The target is an endonuclease from Methylococcaceae, or possibly one domain of it: MNWSVYIILCTDGSLYTGVTTDMSRRYQQHTQGKGAKYFYGRKPKELVFLENGHSKRTACQREAAIKKLPKLKKLELIDLAKPLEFK

The starting design is a 90-residue helical minibinder: MSVAERAEQLQESFLASIFSIVDAVFGSESEAEIREERARLDRLYDATRARGAGIDPRNQALFDFIDQTYDNLALNIEDRIEEVERRAAQ

Predicted complex (target, then binder):
Amino acid sequence: MNWSVYIILCTDGSLYTGVTTDMSRRYQQHTQGKGAKYFYGRKPKELVFLENGHSKRTACQREAAIKKLPKLKKLELIDLAKPLEFK
Amino acid sequence: MSVAERAEQLQESFLASIFSIVDAVFGSESEAEIREERARLDRLYDATRARGAGIDPRNQALFDFIDQTYDNLALNIEDRIEEVERRAAQ
């Protein structure tokens, strides 16, 4: 169980949700233009949500659920998770 | 069925197929099988986009959902292919 669900805040204020087994490498790919096409016109600004410990299936289910949320609900989720995951 | 209900059913059908591809890709050690699933993902994406446009060509939220889900899985399949190739070279 080494899948992570993540949200990236972009420079235009938009939020990108994805899943990966290696968050550091995936984030680097996105910043270098080697990642998702979403970032071709939007630059990553900050990793704002990271939820570790998923299986591949639960990560994909969680990703889909988060993607369906209105932006305000995504921001609430980010705020609740914020304190220690990136230190 | 309403336009909104048809879009929701398309999303759920798309996700069911996505989860099937995920299970097949990450349950296989065969590069050939994984590449077959990668090609299946492209066909699923094209079909889903066409059906979404047929339901409501202005539903940007639906298209964003389809596009981002496709992009993320395509990246993770490429990672899986590299992993299997690396193991075969050892």

The binder's first helix lies against target W3 and a helical stretch from K56 to K68. Its third helix crosses target G18 and V19, reaching R25, R26 and a loop around Y38. All structures and effects on binding here come from computation rather than experiment. Each trial makes substitutions in the baseline, the best binder so far.

How does N72->W/L75->Q/N76->E/D79->Q stack up against the starting design? Far behind in predicted binding, with no reliable pose. Binder N72 and N76 originally hydrogen-bond to the target's V19 backbone, L75 rests against target R26, and D79 forms salt bridges with R25 and R26. Disturbing this closely fitted patch all at once may be too much.

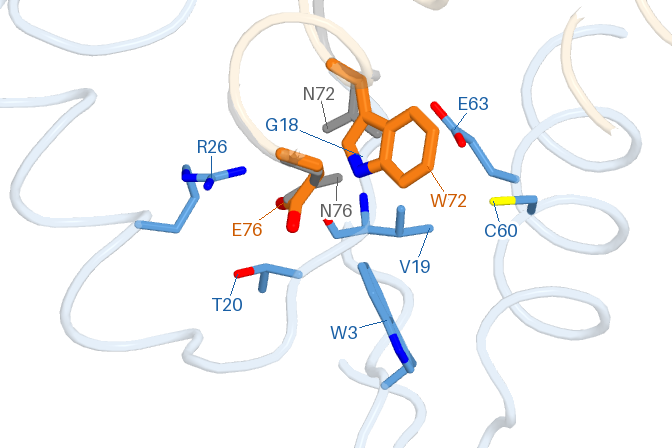
N72->W and N76->E overlaid on the baseline pose near target V19, R26 and E63, with old side chains gray, new ones orange and target residues blue. Here and below, any dashes link polar atoms that lie close in one sampled model; the text follows the consensus of the predictions, so the two can differ.

Does L15->D/F26->V/D71->Q/D79->E reduce binding? Yes, sharply in the prediction, which finds no convincing placement. Aspartate puts charge where binder L15 meets target A64, and valine lacks the ring that F26 lays against target W3 and K56. Either could hurt, as could altering the acids at 71 and 79.

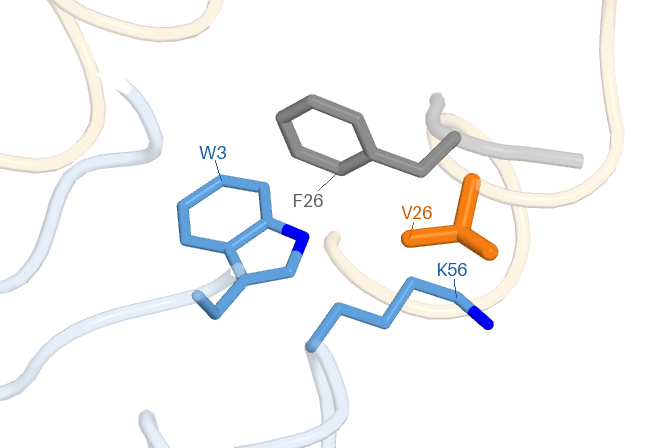
F26->V overlaid on the baseline pose beside target W3 and K56.

Would F26->L/D79->N hurt the binder's grip? Yes, it is predicted to weaken greatly. The binder adopts a different pose, with L26 against target E76, L77 and L80 instead of W3 and K56. Neutral N79 keeps no steady contact in place of the arginine salt bridges. Even conservative-looking substitutions can remove a ring or charge that apparently holds the binder in position.

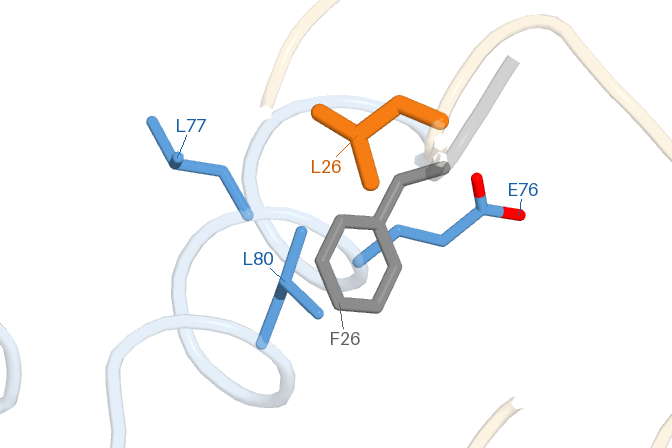
F26->L near target E76, L77 and L80, with the earlier binder overlaid on the variant's pose.

How does binding shift, if at all, with F19->K/F26->R/D71->R/L75->H? It shifts far downward in the model, leaving no trustworthy pose. Binder F19, which lies on target C60 and Q61, and F26 both trade aromatic rings for positive charges. With R71 added, repulsion from this lysine- and arginine-rich site is plausible.

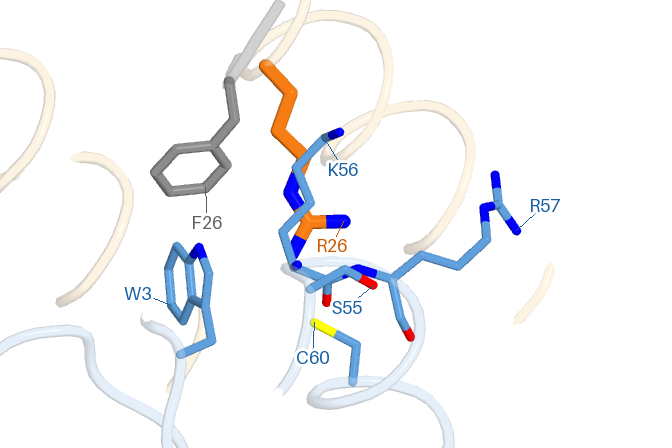
F26->R overlaid on the baseline pose near target W3, K56 and R57.

Up, down, or flat: binding after A4->E/S13->R? Roughly flat, as predicted. Neither position on the first helix touches the target steadily before or after, which probably explains the tolerance. The starting design remains the baseline.

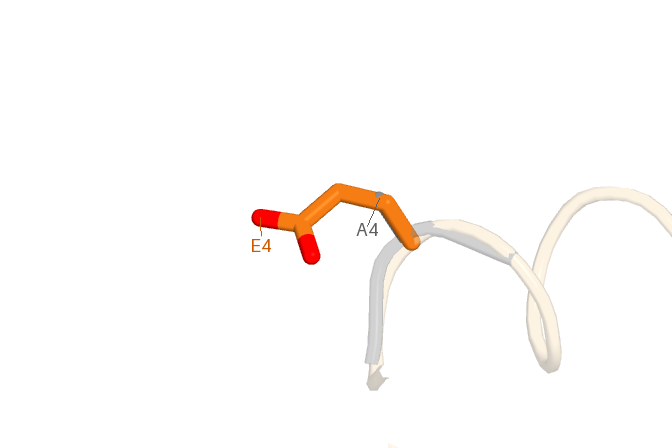
A4->E, with no target residue close enough to draw.

How does D23->V/L75->K compare with the baseline? Its predicted binding falls far behind, and its placement is uncertain. Valine cannot keep binder D23's salt bridge with target R57, while lysine brings positive charge to where L75 lies against target R26. Both work against charge complementarity.

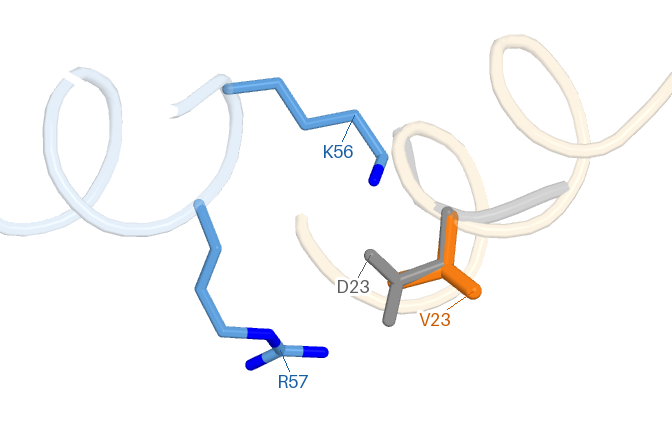
D23->V overlaid on the baseline pose near target K56 and R57.

Does F26->W/F65->A/T69->A/N76->F reduce binding? Yes, the computed drop is large. Binder W26 retains target W3 and K56 and adds M1, and position 69 still just grazes K67. But A65 loses the phenylalanine's contact with target K67 and K68, and F76 touches W3 without the asparagine's hydrogen bonds to V19 and R26. Those losses seem to outweigh new salt bridges elsewhere.

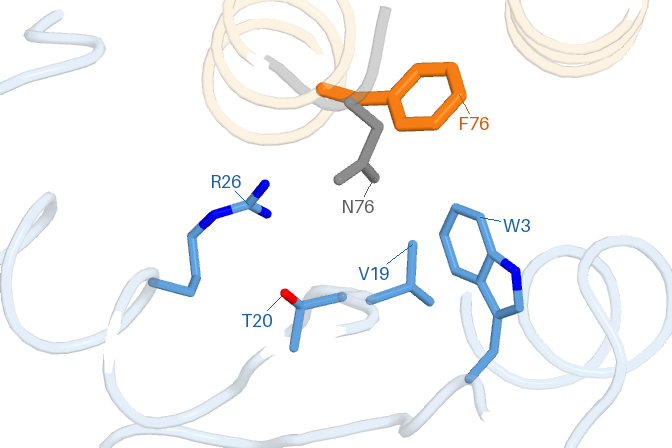
N76->F among target W3, V19, T20 and R26.

Would F19->V/Q68->L/L75->W/N76->F hurt the grip? Yes, severely by prediction, with no dependable pose. Position 19 shrinks over target C60, 68 loses its polar amide beside target Y38, and 75 and 76 gain bulky rings near target R26. Crowding and lost hydrogen bonds could both contribute.

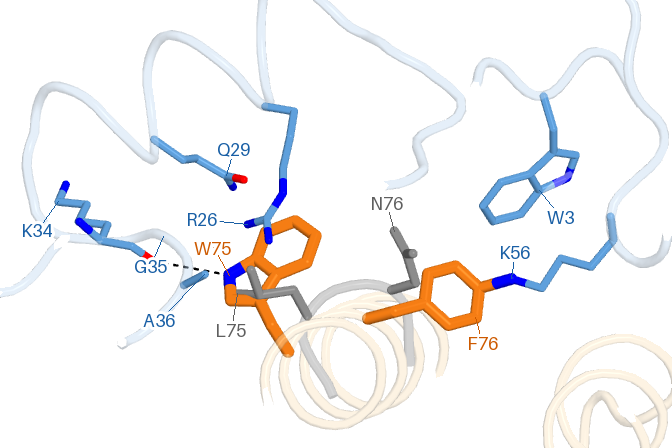
L75->W and N76->F near target W3, R26, G35 and A36.

Which way does binding shift with G52->L/T69->S? Upward in the model, making this the new baseline. Binder position 52 stays off the target, S69 brushes target K67 much as threonine does, and D71 gains contact with target A36. The contacts explain little, though replacing glycine may steady the second helix.

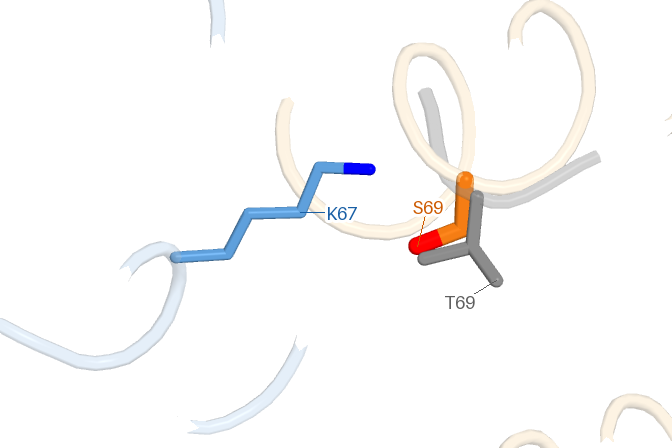
T69->S beside target K67.

Up, down, or flat after E12->D/V22->K/F65->E/N72->F? Far down in predicted binding, without a credible pose. Binder E12 has no steady contact in this baseline, but V22 sits against target K56 and C60, and F65 against K67 and K68. Both become charged, while phenylalanine at 72 cannot reproduce the side-chain hydrogen bonding at the target's strand.

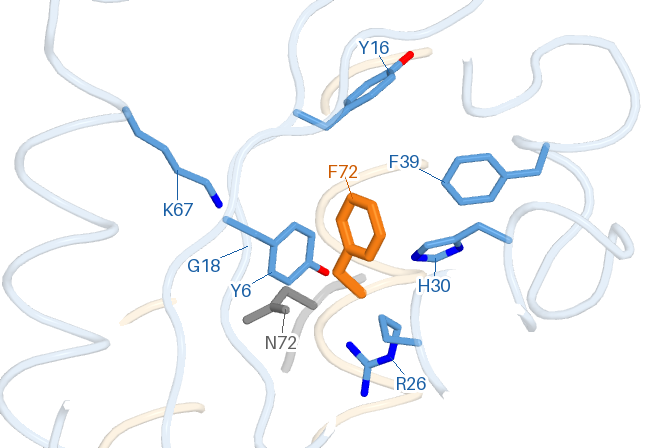
N72->F near target Y16, G18 and R26.

How does R38->Q/G54->E/N59->H/N72->D stack up? It comes out ahead in predicted binding and becomes the baseline. Only position 72 touches the target. Aspartate keeps the contact with G18 and the bond to V19's backbone, and adds a salt bridge with target R26 and a backbone hydrogen bond to Y16. It gives up a hydrogen bond to target E63, now a nearby like charge. Binder Y45 and D67 also meet target K37, and D64 meets Y38. D72 is a plausible contributor, but is never tested alone.

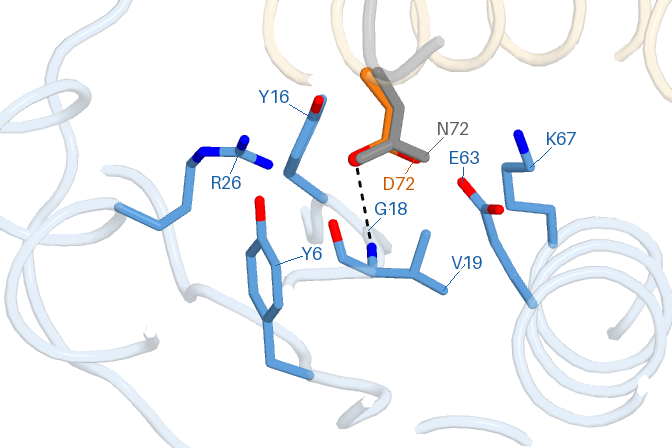
N72->D among target Y16, G18, V19, R26 and E63.

Does V22->F/F65->L/D71->E/L75->S reduce binding? Yes, it is predicted to be weaker. Binder F22 adds contact with target W3, L65 keeps K67 and K68, and S75 hydrogen-bonds to R26 instead of nestling against it. In the baseline, binder D71 hydrogen-bonds to the target backbone from A36 through F39. Glutamate loses those bonds, suggesting that it is too long for this loop.

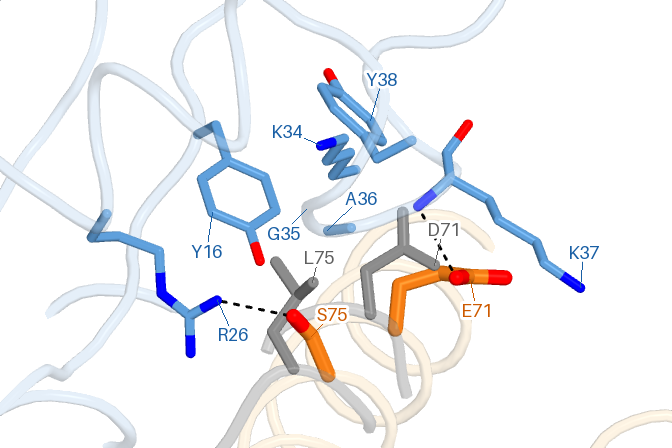
D71->E and L75->S near target R26 and the loop from K34 to Y38.

Would Y45->E/D79->A hurt the grip? Yes, the expected loss is large. Binder E45 drops the tyrosine's contact with target K37, despite its complementary charge. A79 only skims target R25 and R26, giving up the salt bridges and a hydrogen bond to Q29. Both losses may matter.

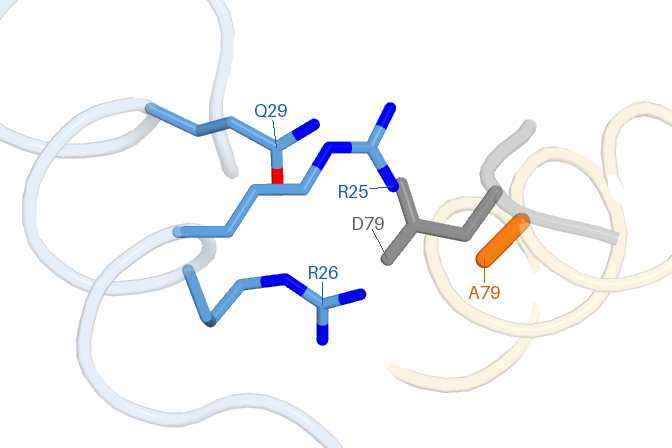
D79->A near target R25, R26 and Q29.

What happens to binding with V22->Q/Q68->L/D71->Q/N76->D? The prediction shifts steeply downward and yields no settled pose. Leucine cannot make binder Q68's side-chain hydrogen bonds to the backbone of target L15 and T17. The loop-binding aspartate at 71, the amide at 76 and the nonpolar contact at 22 also change, so the cause cannot be narrowed down.

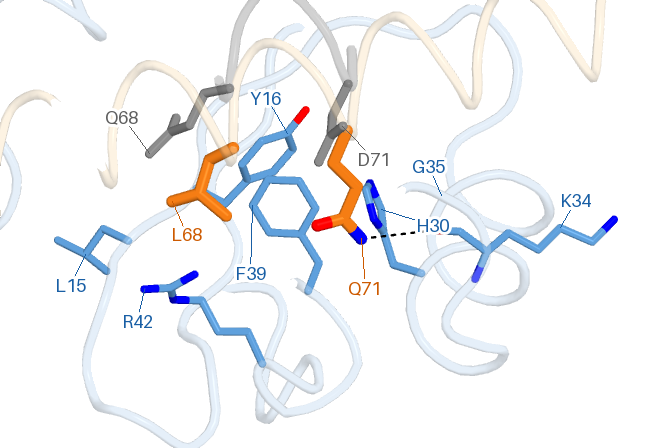
D71->Q and Q68->L near target L15, Y16, G35 and F39.

Up, down, or flat with D71->N/D79->S? Well down, by a large computed margin. Binder N71 hydrogen-bonds to target Y16 instead of the loop backbone, and S79 scarcely reaches R25, R26 or Q29. Asparagine is about the size of aspartate, so the lost loop bonds suggest that charge and hydrogen-bond acceptors matter as well as length.

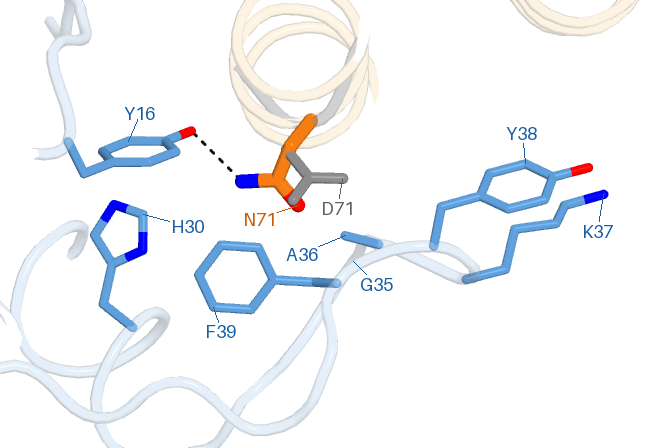
D71->N near target Y16 and the loop from G35 to F39.

How does F26->I/D64->E compare with the baseline? Far behind it in predicted binding. Binder E64 still touches target Y38, but I26 keeps only K56 and loses W3. Binder D23's salt bridge to K56 also disappears. The missing aromatic contact is the likelier cause, though it is not isolated.

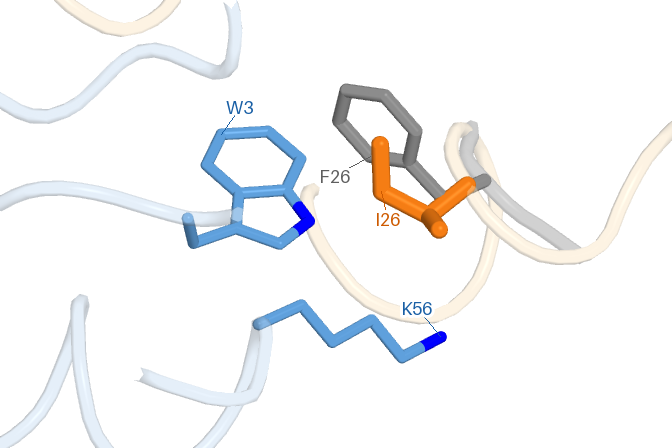
F26->I beside target W3 and K56.

The best design carries R38->Q/G52->L/G54->E/N59->H/T69->S/N72->D. It has a confidently modelled interface and is predicted to bind far better than the start: MSVAERAEQLQESFLASIFSIVDAVFGSESEAEIREEQARLDRLYDATRARLAEIDPRHQALFDFIDQSYDDLALNIEDRIEEVERRAAQ

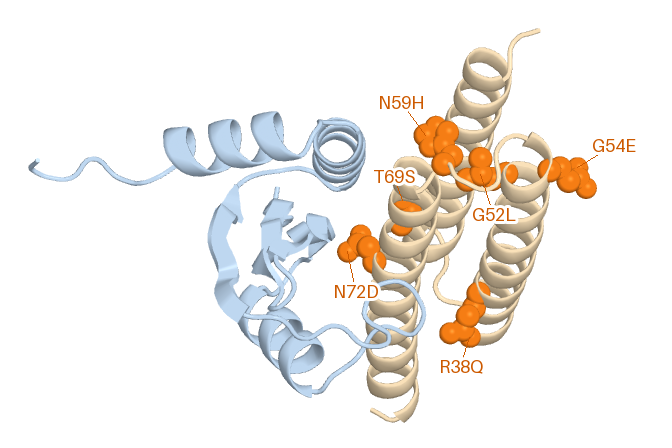
The final complex, with the target pale blue, the binder pale orange and side chains that differ from the start as orange spheres.

The predictions favor short acidic and polar side chains along the binder's third helix. D71 engages the backbone of the target's A36 to F39 loop, D72 pairs with R26, and D79 with R25 and R26. Binder Q68 and N76 supply amides that hydrogen-bond to the target's strand backbone.

Around this polar center, they favor nonpolar contacts: binder F26 on target W3 and K56, L15 on A64, F19 and V22 on C60, F65 on K67 and K68, and L75 on R26. Binder E12 and D23 add salt bridges to target lysines.

Since substitutions come in groups, these preferences are inferences. The changes to avoid appear to be neutralizing or lengthening the aspartates at 71 and 79, shrinking F26, putting bulky rings at 72 or 76, and placing charges at the nonpolar contacts.